# Minibinder design against a Sandaracinus amylolyticus TetR family regulator

The target, a TetR family transcriptional regulator: MGSKRAKKKPSVKSKTREEPRRRVPERTRETLIAAAAALFHEQGLDAPSLDAICERAGYTRGAFYVHFASRDELVGAVVEKAMKDFLDAIVAEGAGDLRSIVAAFVKAVEEGRFPVSQRMRASQVLEACARSWELTVKYLGVMVSARERLAEVLRTSQAAGVVREDLRAEPIADMLLALVMGAQIATQLGAPYDARAVEAELMRMLEPPDGERRRRRGA

The starting design, a 92-residue minibinder: MSLFDRAEELLDQIENEEDFEETEELSKELFDTLQEIAKTEDLSEEDMEYLKNSAIEIYAYVQMMDEDPENRKEIVKKIIKKGREVLKRLRR

Co-folded model of the target and the binder:
């Protein structure tokens, strides 16, 4: 005999559902993310309060909670968007080949657009992940997606003769992502990092030696 | 209805959905349900790690659906496969 008892409780929840957690306007959510990103860029990840972020965006704290359950959720959204935007820009500029993607990355570093080290400290992101299963899963999911995209670019570059065919794409994609993370840490610690020299040696290692003779032997 | 039952329903809906936008939304709901399972169910450490790794893969596939429209159908198949595998393991 059903859930007649539950019907009384659902009617109370039905009043709550008058304003359900519906999909909110993209413009409002994006404005909060943009405001947070700007403040994180100016002040670092930990300093801006929710009130400061809301004021910058032109919204109340109440409006914030319509869109995000917590500050950590907003941090995750900012990180996700920054990584996605950077990847999209680099891939678009590189037109799907590795040499062009590496050139776009070096250009981004030289222009101060290298994303995470310029806006957030790696240690702050790692600490936030350590305290948030949700942020960890989202962060690592974006990294996996980036890895798969980069591996695909590597395979295409191998077929085009830009990258040597005797290497496996997936481990090389792992190496490239680890290199980017290491560059971020080195930069944040103030260690000298010559991105152009590092990428030049990387490309020398990945390119076919003596093109035609190398390809002839690999065929 | 348990969170496991909800996740199974979402997988069935994803499998039968033809609209990409709706498939993406259902996949995000699946991810949220897996997160809720991780927060509320009393899983062994081994099963929790398995769930975490599965959620990471599903989240990655959701991101890839938007970036790789030519392979969306295959990506959806991977989401369904991984989702059913994790639920089969956790319900053992």
């Amino acid at each position: 005999m059903g859930s007649k008892r539950a019907k009384k409780k659902p009617s109370v929840k039905s009043k709550t559902r008058e304003e359900p957690r519906r999909r909110v306007p993209e413009r409002t959510r994006e404005t909060l993310i943009a405001a947070a990103a700007a403040l994180f860029h100016e002040q670092g990840l930990d300093a801006p309060s929710l009130d400061a972020i809301c004021e910058r965006a032109g919204y109340t704290r109440g409006a914030f909670y319509v869109h995000f359950a917590s500050r950590d959720e907003l941090v995750g959204a900012v990180v996700e968007k920054a990584m996605k935007d950077f990847l999209d820009a680099i891939v678009a500029e590189g037109a799907g080949d590795l040499r062009s993607i590496v050139a776009a990355f070096v250009k981004a570093v030289e222009e101060g657009r290298f994303p995470v080290s310029q806006r957030m400290r790696a240690s702050q992101v790692l600490e936030a992940c350590a305290r948030s299963w949700e942020l960890t899963v989202k962060y690592l999911g974006v990294m996996v997606s980036a890895r798969e995209r980069l591996a695909e670019v590597l395979r295409t570059s191998q077929a085009a003769g830009v990258v040597r065919e005797d290497l496996r794409a997936e481990p090389i994609a792992d190496m490239l992502l680890a290199l980017v993370m290491g560059a971020q840490i080195a930069t944040q610690l103030g260690a000298p990092y010559d991105a152009r020299a590092v990428e030049a040696e990387l490309m020398r290692m990945l390119e076919p030696p003596d093109g035609e003779r190398r390809r002839r032997r690999g065929a | 209805m348990s969170l496991f039952d909800r996740a199974e329903e979402l997988l069935d809906q994803i499998e039968n959905e033809e609209d990409f936008e709706e498939t993406e939304e259902l996949s995000k709901e699946l991810f949220d349900t897996l997160q809720e399972i991780a927060k509320t169910e009393d899983l062994s450490e081994e099963d929790m790690e398995y769930l975490k790794n599965s959620a990471i893969e599903i989240y990655a596939y959701v991101q890839m659906m938007d970036e790789d429209p030519e392979n969306r159908k295959e990506i959806v198949k991977k989401i369904i496969k991984k989702g059913r595998e994790v639920l089969k393991r956790l319900r053992r």

The site is a helical surface of the target. It includes W133, E134, V137, K138, L140, G141, V144, S145, E148 and R149, with E80 alongside, and the binder meets it mainly through its second and third helices. All structures and binding outcomes here are computed predictions rather than measurements.

Substitutions always refer to the binder. Each design is compared with the parent sequence, the best one up to that point.

## I56V

Binder I56, in helix 3, rests against target V137 and L140. With valine, predicted binding is essentially unchanged, and the parent sequence stays. Both contacts survive, so the patch seems to accept a slightly shorter hydrophobic side chain.

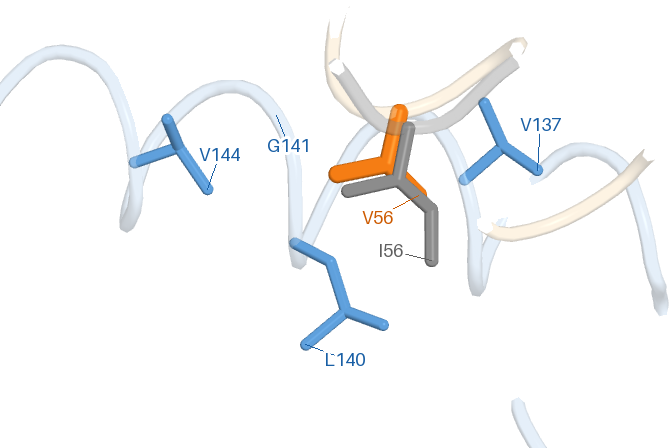
I56V near target V137, L140, G141 and V144, with the old side chain gray, the new one orange and target residues blue. Dashes in these pictures mark polar contacts in a single prediction; the text counts only contacts that most of the models share.

## D66N

Binder D66 lies in a loop and makes no consistent contact with the target. The asparagine design ranks about level and is not kept. N66 is equally detached. Elsewhere, binder Q35 gains a hydrogen bond to target E134 and binder A60 loses touch with target S145, to no net effect.

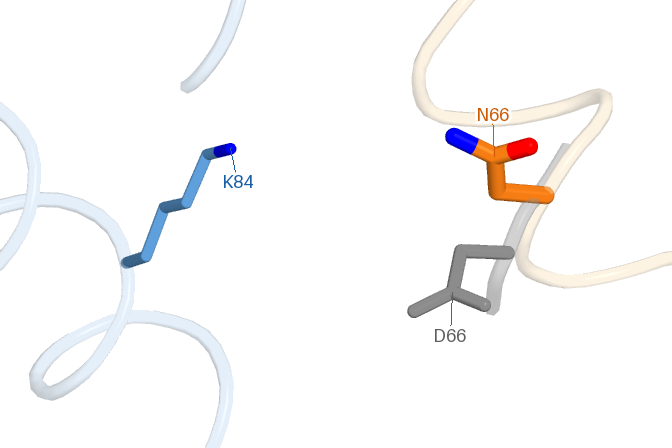
D66N with target K84.

## A38L

Binder A38, in helix 2, sits against target W133. Leucine is predicted to impair binding severely, so alanine stays. No reliable bound arrangement emerges, which leaves the new contacts unknown. A plausible explanation is that the tryptophan ring leaves too little room for a larger side chain.

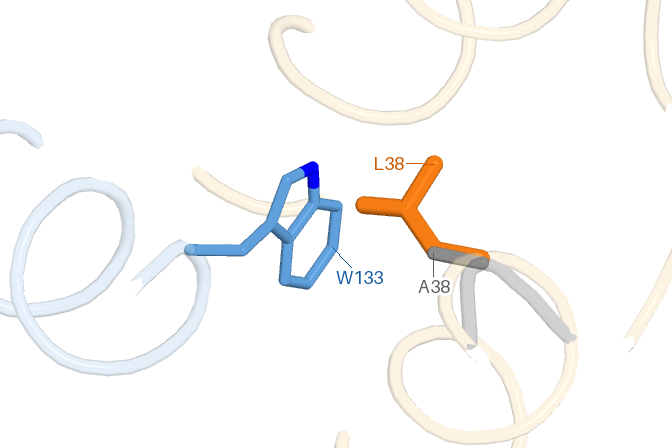
A38L laid onto the earlier design's pose, beside target W133.

## E67H

Binder loop residue E67 touches target R149 and lies near the like charge of target D88. Computed binding holds steady with histidine, and the parent sequence is retained. H67 still touches R149 and removes the acid pairing, which suggests that this repulsion costs little.

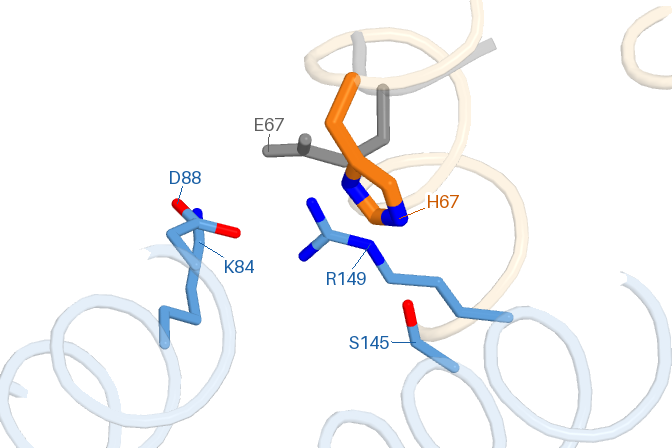
E67H among target K84, D88, S145 and R149.

## K28E

Binder K28, in helix 2, has no regular partner on the target. Predicted binding is stronger with glutamate, and this design becomes the parent sequence. E28 has no regular partner either, so contacts do not explain the gain. Longer-range electrostatics or an effect on the binder's own helix could contribute.

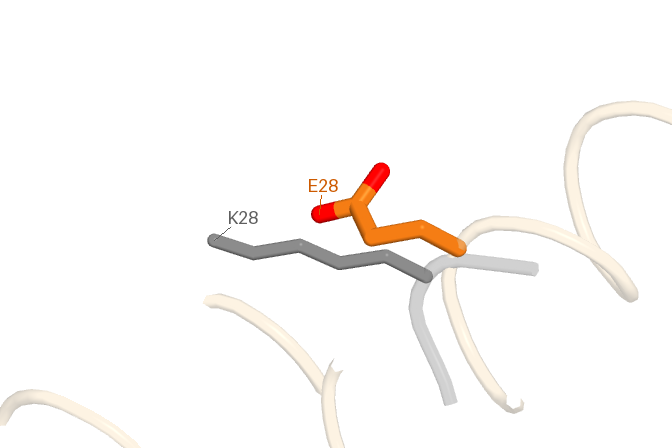
K28E, with no target residue close enough to draw.

## E21D

Binder E21, in helix 2, only grazes target P20. Aspartate leaves the ranking about where it was and is not adopted. The shorter acid loses that touch and the binder shifts position, so the contact appears dispensable.

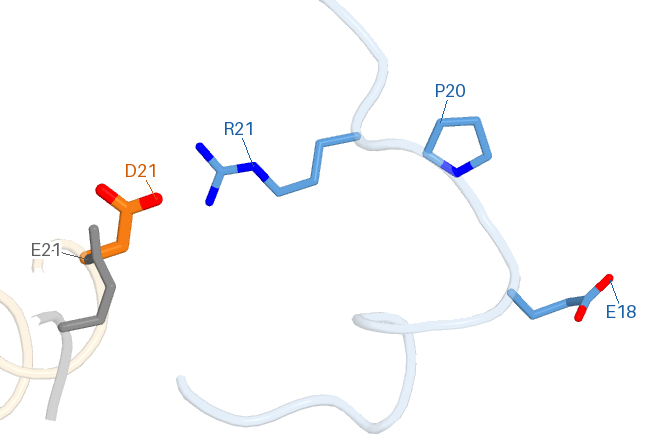
E21D near target E18, P20 and R21.

## Y59Q

Binder Y59, in helix 3, hydrogen-bonds to target E80 and lies against E80, K138 and G141. Computed binding goes down sharply with glutamine, and tyrosine stays. Q59 still meets target K138 and G141 but loses E80 entirely, and the binder moves. Tyrosine probably suits this spot because its ring covers the helix surface while its hydroxyl reaches the acid.

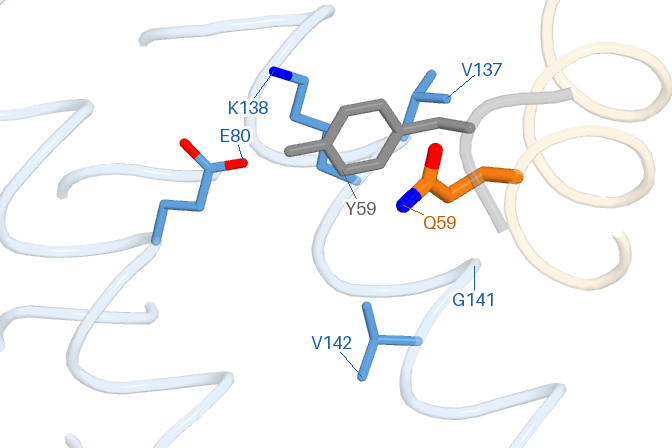
Y59Q with target E80, V137, K138, G141 and V142.

## F31Q+K52Y

Binder F31, in helix 2, contacts target V137 and K138, while binder K52, in helix 3, lies against target W133. The pair ranks far lower and is dropped. Q31 only brushes target W133 and V137, Y52 meets target W133 and T136, and binder Y59 picks up target V137. Losing the phenylalanine's hydrophobic cover is a likely cost, but the two substitutions are not tested separately, so either could be responsible.

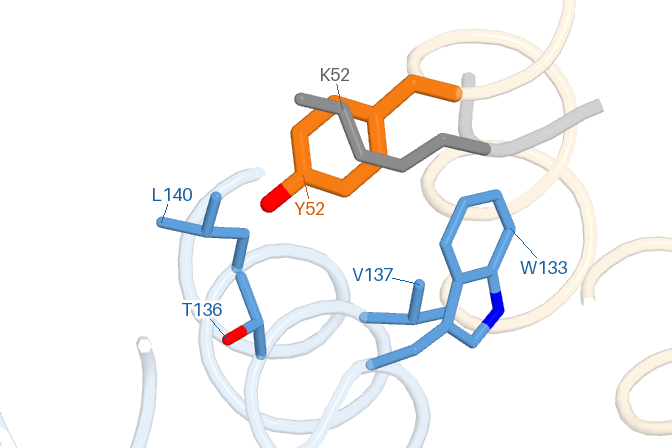
K52Y, one substitution of the pair, with target W133, T136, V137 and L140.

## M64N

Binder M64, in helix 3, leans on target S145 and E148. Asparagine is predicted to improve binding and enters the parent sequence alongside K28E. The binder shifts, and N64 hydrogen-bonds to both target residues while staying snug against S145. This end of the site is polar, so an amide probably serves it better than methionine's nonpolar chain.

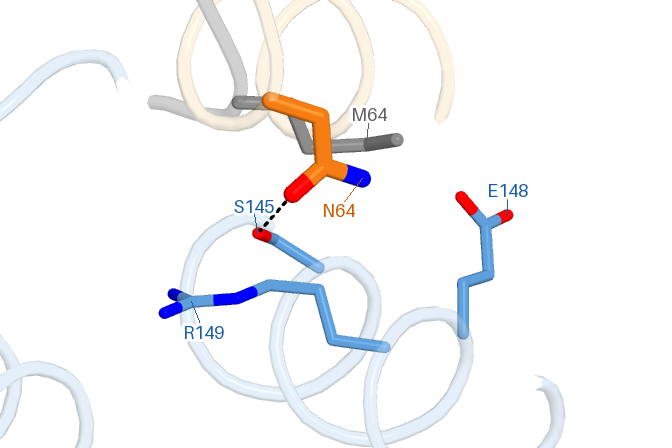
M64N facing target S145, E148 and R149.

## Q35M

Binder Q35, in helix 2, touches target W133 and E134 and, in the parent sequence, hydrogen-bonds to E134. Computed binding goes up with methionine, which is carried forward.

M35 gives up the hydrogen bond, keeps both neighbors and extends to target V137. As the binder resettles, its K39 forms a salt bridge with target E134 and its M48 reaches target W133, while its A55 pulls away from W133 and V137. The gain may come from better hydrophobic coverage, with the lysine taking over as the acid's partner.

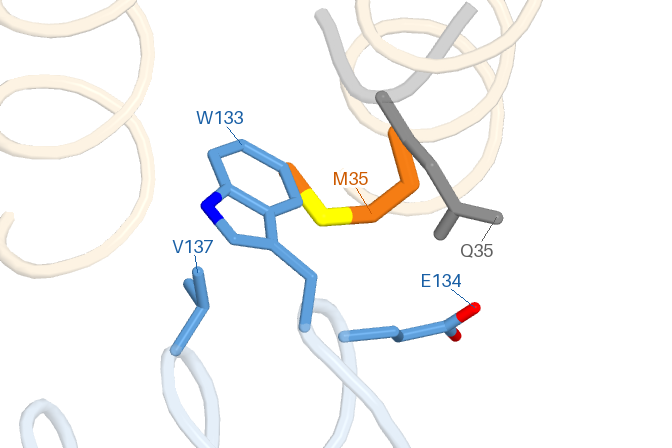
Q35M with target W133, E134 and V137.

## V86I

Binder V86, in helix 4, has no persistent target contact. Isoleucine makes no appreciable difference to predicted binding, and valine is retained. I86 also stays off the interface, consistent with a conservative change having little effect.

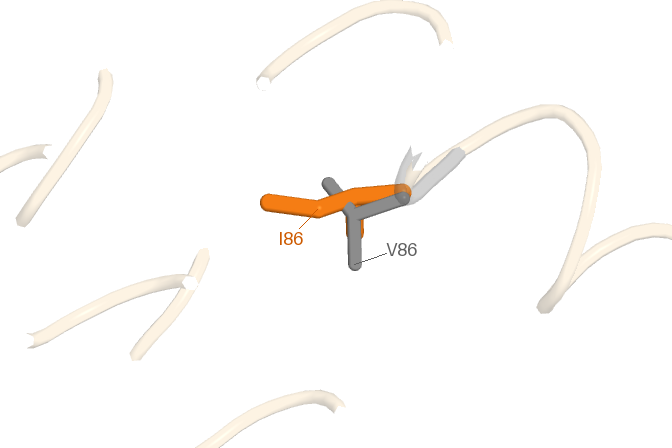
V86I with the old binder laid onto the new pose and no target residue close enough to draw.

## A60E

Binder A60, in helix 3, fits against target G141, V144 and S145. Predicted binding is much weaker with glutamate, so the parent sequence stands. E60 touches the same residues, but neighboring binder Y59 loses target G141, while binder F31 gains target E134. A long, charged side chain may disturb the close approach of the two helices.

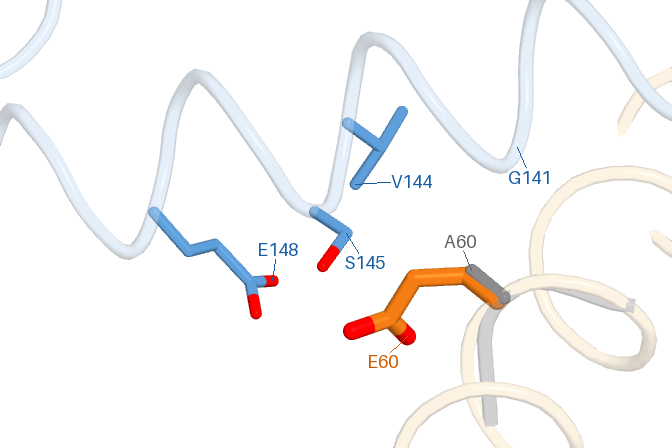
A60E with the old binder laid onto the new pose, near target G141, V144, S145 and E148.

## A60D

Aspartate replaces the same binder alanine, again opposite target G141, V144 and S145. This design ranks far below the parent sequence and is set aside. D60 touches target V144 and hydrogen-bonds to S145, but it loses G141 and brings its charge close to E148. The hydrogen bond apparently cannot offset placing an acid here. Both acids are also larger than alanine, so size and charge cannot be separated.

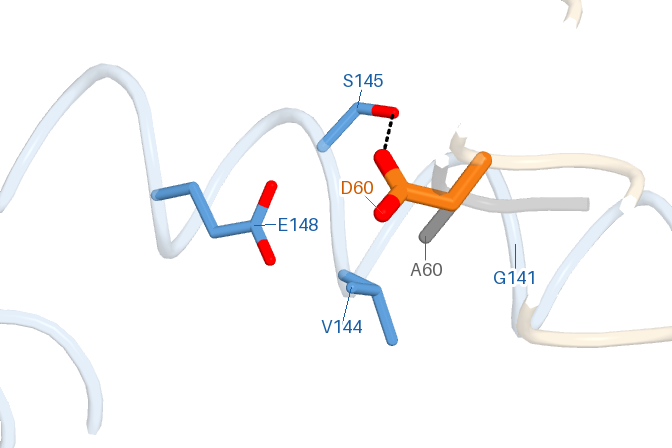
A60D beside target G141, V144, S145 and E148.

## A60G

Glycine removes the methyl group that binder A60 presents to target G141, V144 and S145. Computed binding is about the same, and alanine stays. G60 makes only faint contact with target G141 and S145. Taken with the acids, this suggests that being small and uncharged matters more here than the methyl's own contacts.

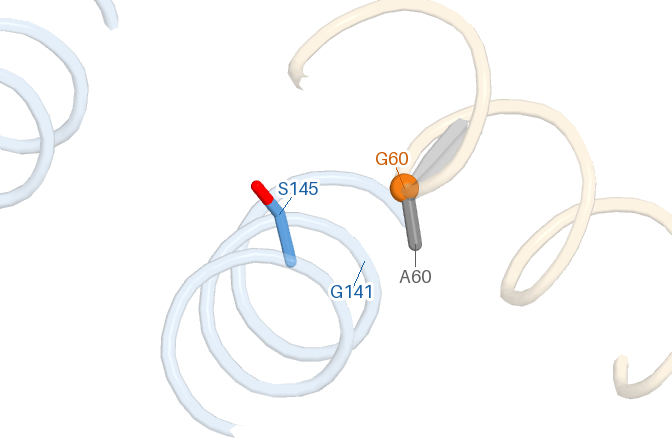
A60G with the old binder laid onto the new pose, near target G141 and S145.

## M48F+A55L

In binder helix 3, M48 now contacts target W133, and A55 only skims target V137. The pair ranks higher, and both join the parent sequence. F48 stays against W133, while L55 remains at the margin of V137. Binder K39 now also lies along target W133 and E134, and binder D32 is no longer near the like charge of E134. Aromatic contact with the tryptophan may help, but neither substitution can be credited alone.

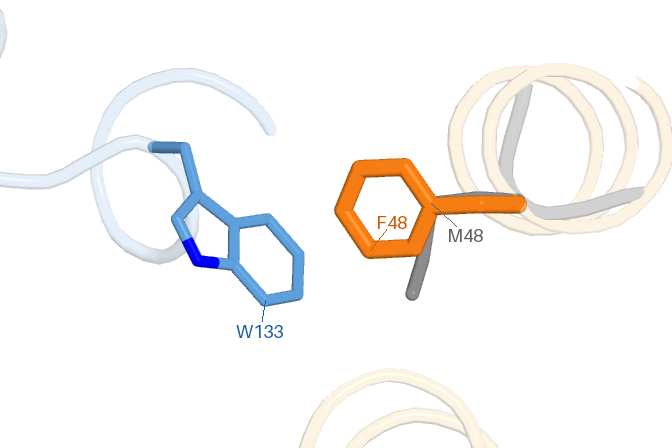
M48F with the old binder laid onto the new pose, beside target W133.

## E21K+Q63T

Binder E21 has no stable target contact in this parent sequence, and binder Q63, in helix 3, makes a backbone hydrogen bond with target R149. Together the substitutions leave predicted binding about even, and they are not kept. K21 remains unengaged, while T63 preserves the hydrogen bond and adds contact with target S145. A bond made through the backbone may explain the tolerance for a different side chain.

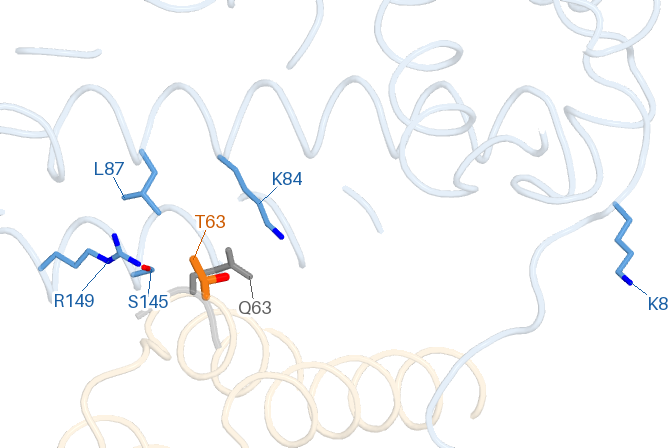
Q63T, one substitution of the pair, with target K8, K84, L87, S145 and R149.

## The resulting design

The best design carries K28E+Q35M+M48F+A55L+M64N. It ranks far higher than the starting design, and its interface is predicted with confidence.

Its sequence: MSLFDRAEELLDQIENEEDFEETEELSEELFDTLMEIAKTEDLSEEDFEYLKNSLIEIYAYVQNMDEDPENRKEIVKKIIKKGREVLKRLRR

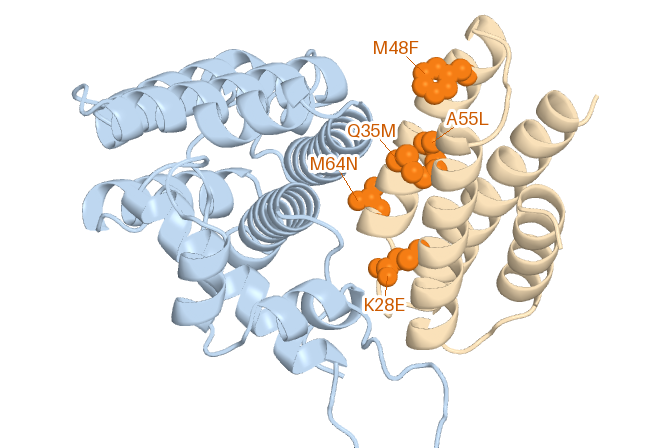
The whole final complex, with the target pale blue, the binder pale orange and side chains that differ from the start as orange spheres.

## What this target wants from a binder

Around target W133 and V137, the predictions favor largely hydrophobic coverage. Binder F31, M35, F48 and I56 supply it, together with the long chain of K52, and valine also serves at 56. Binder A38 is best left small, and K39 pairs with target E134.

In the middle of the site, they favor tyrosine at binder position 59, reaching target E80, and alanine or glycine at 60, facing target G141. At the polar end they favor a hydrogen-bonding side chain at 64: in the final model, binder N64 bonds to target S145 and R149, while binder Q63 makes a backbone bond with R149. Binder E28 is favored for reasons the contacts do not reveal, and L55 is supported only in combination with F48.

The predictions argue against leucine at binder position 38, glutamine at 59, either acid at 60, and the F31Q+K52Y pair.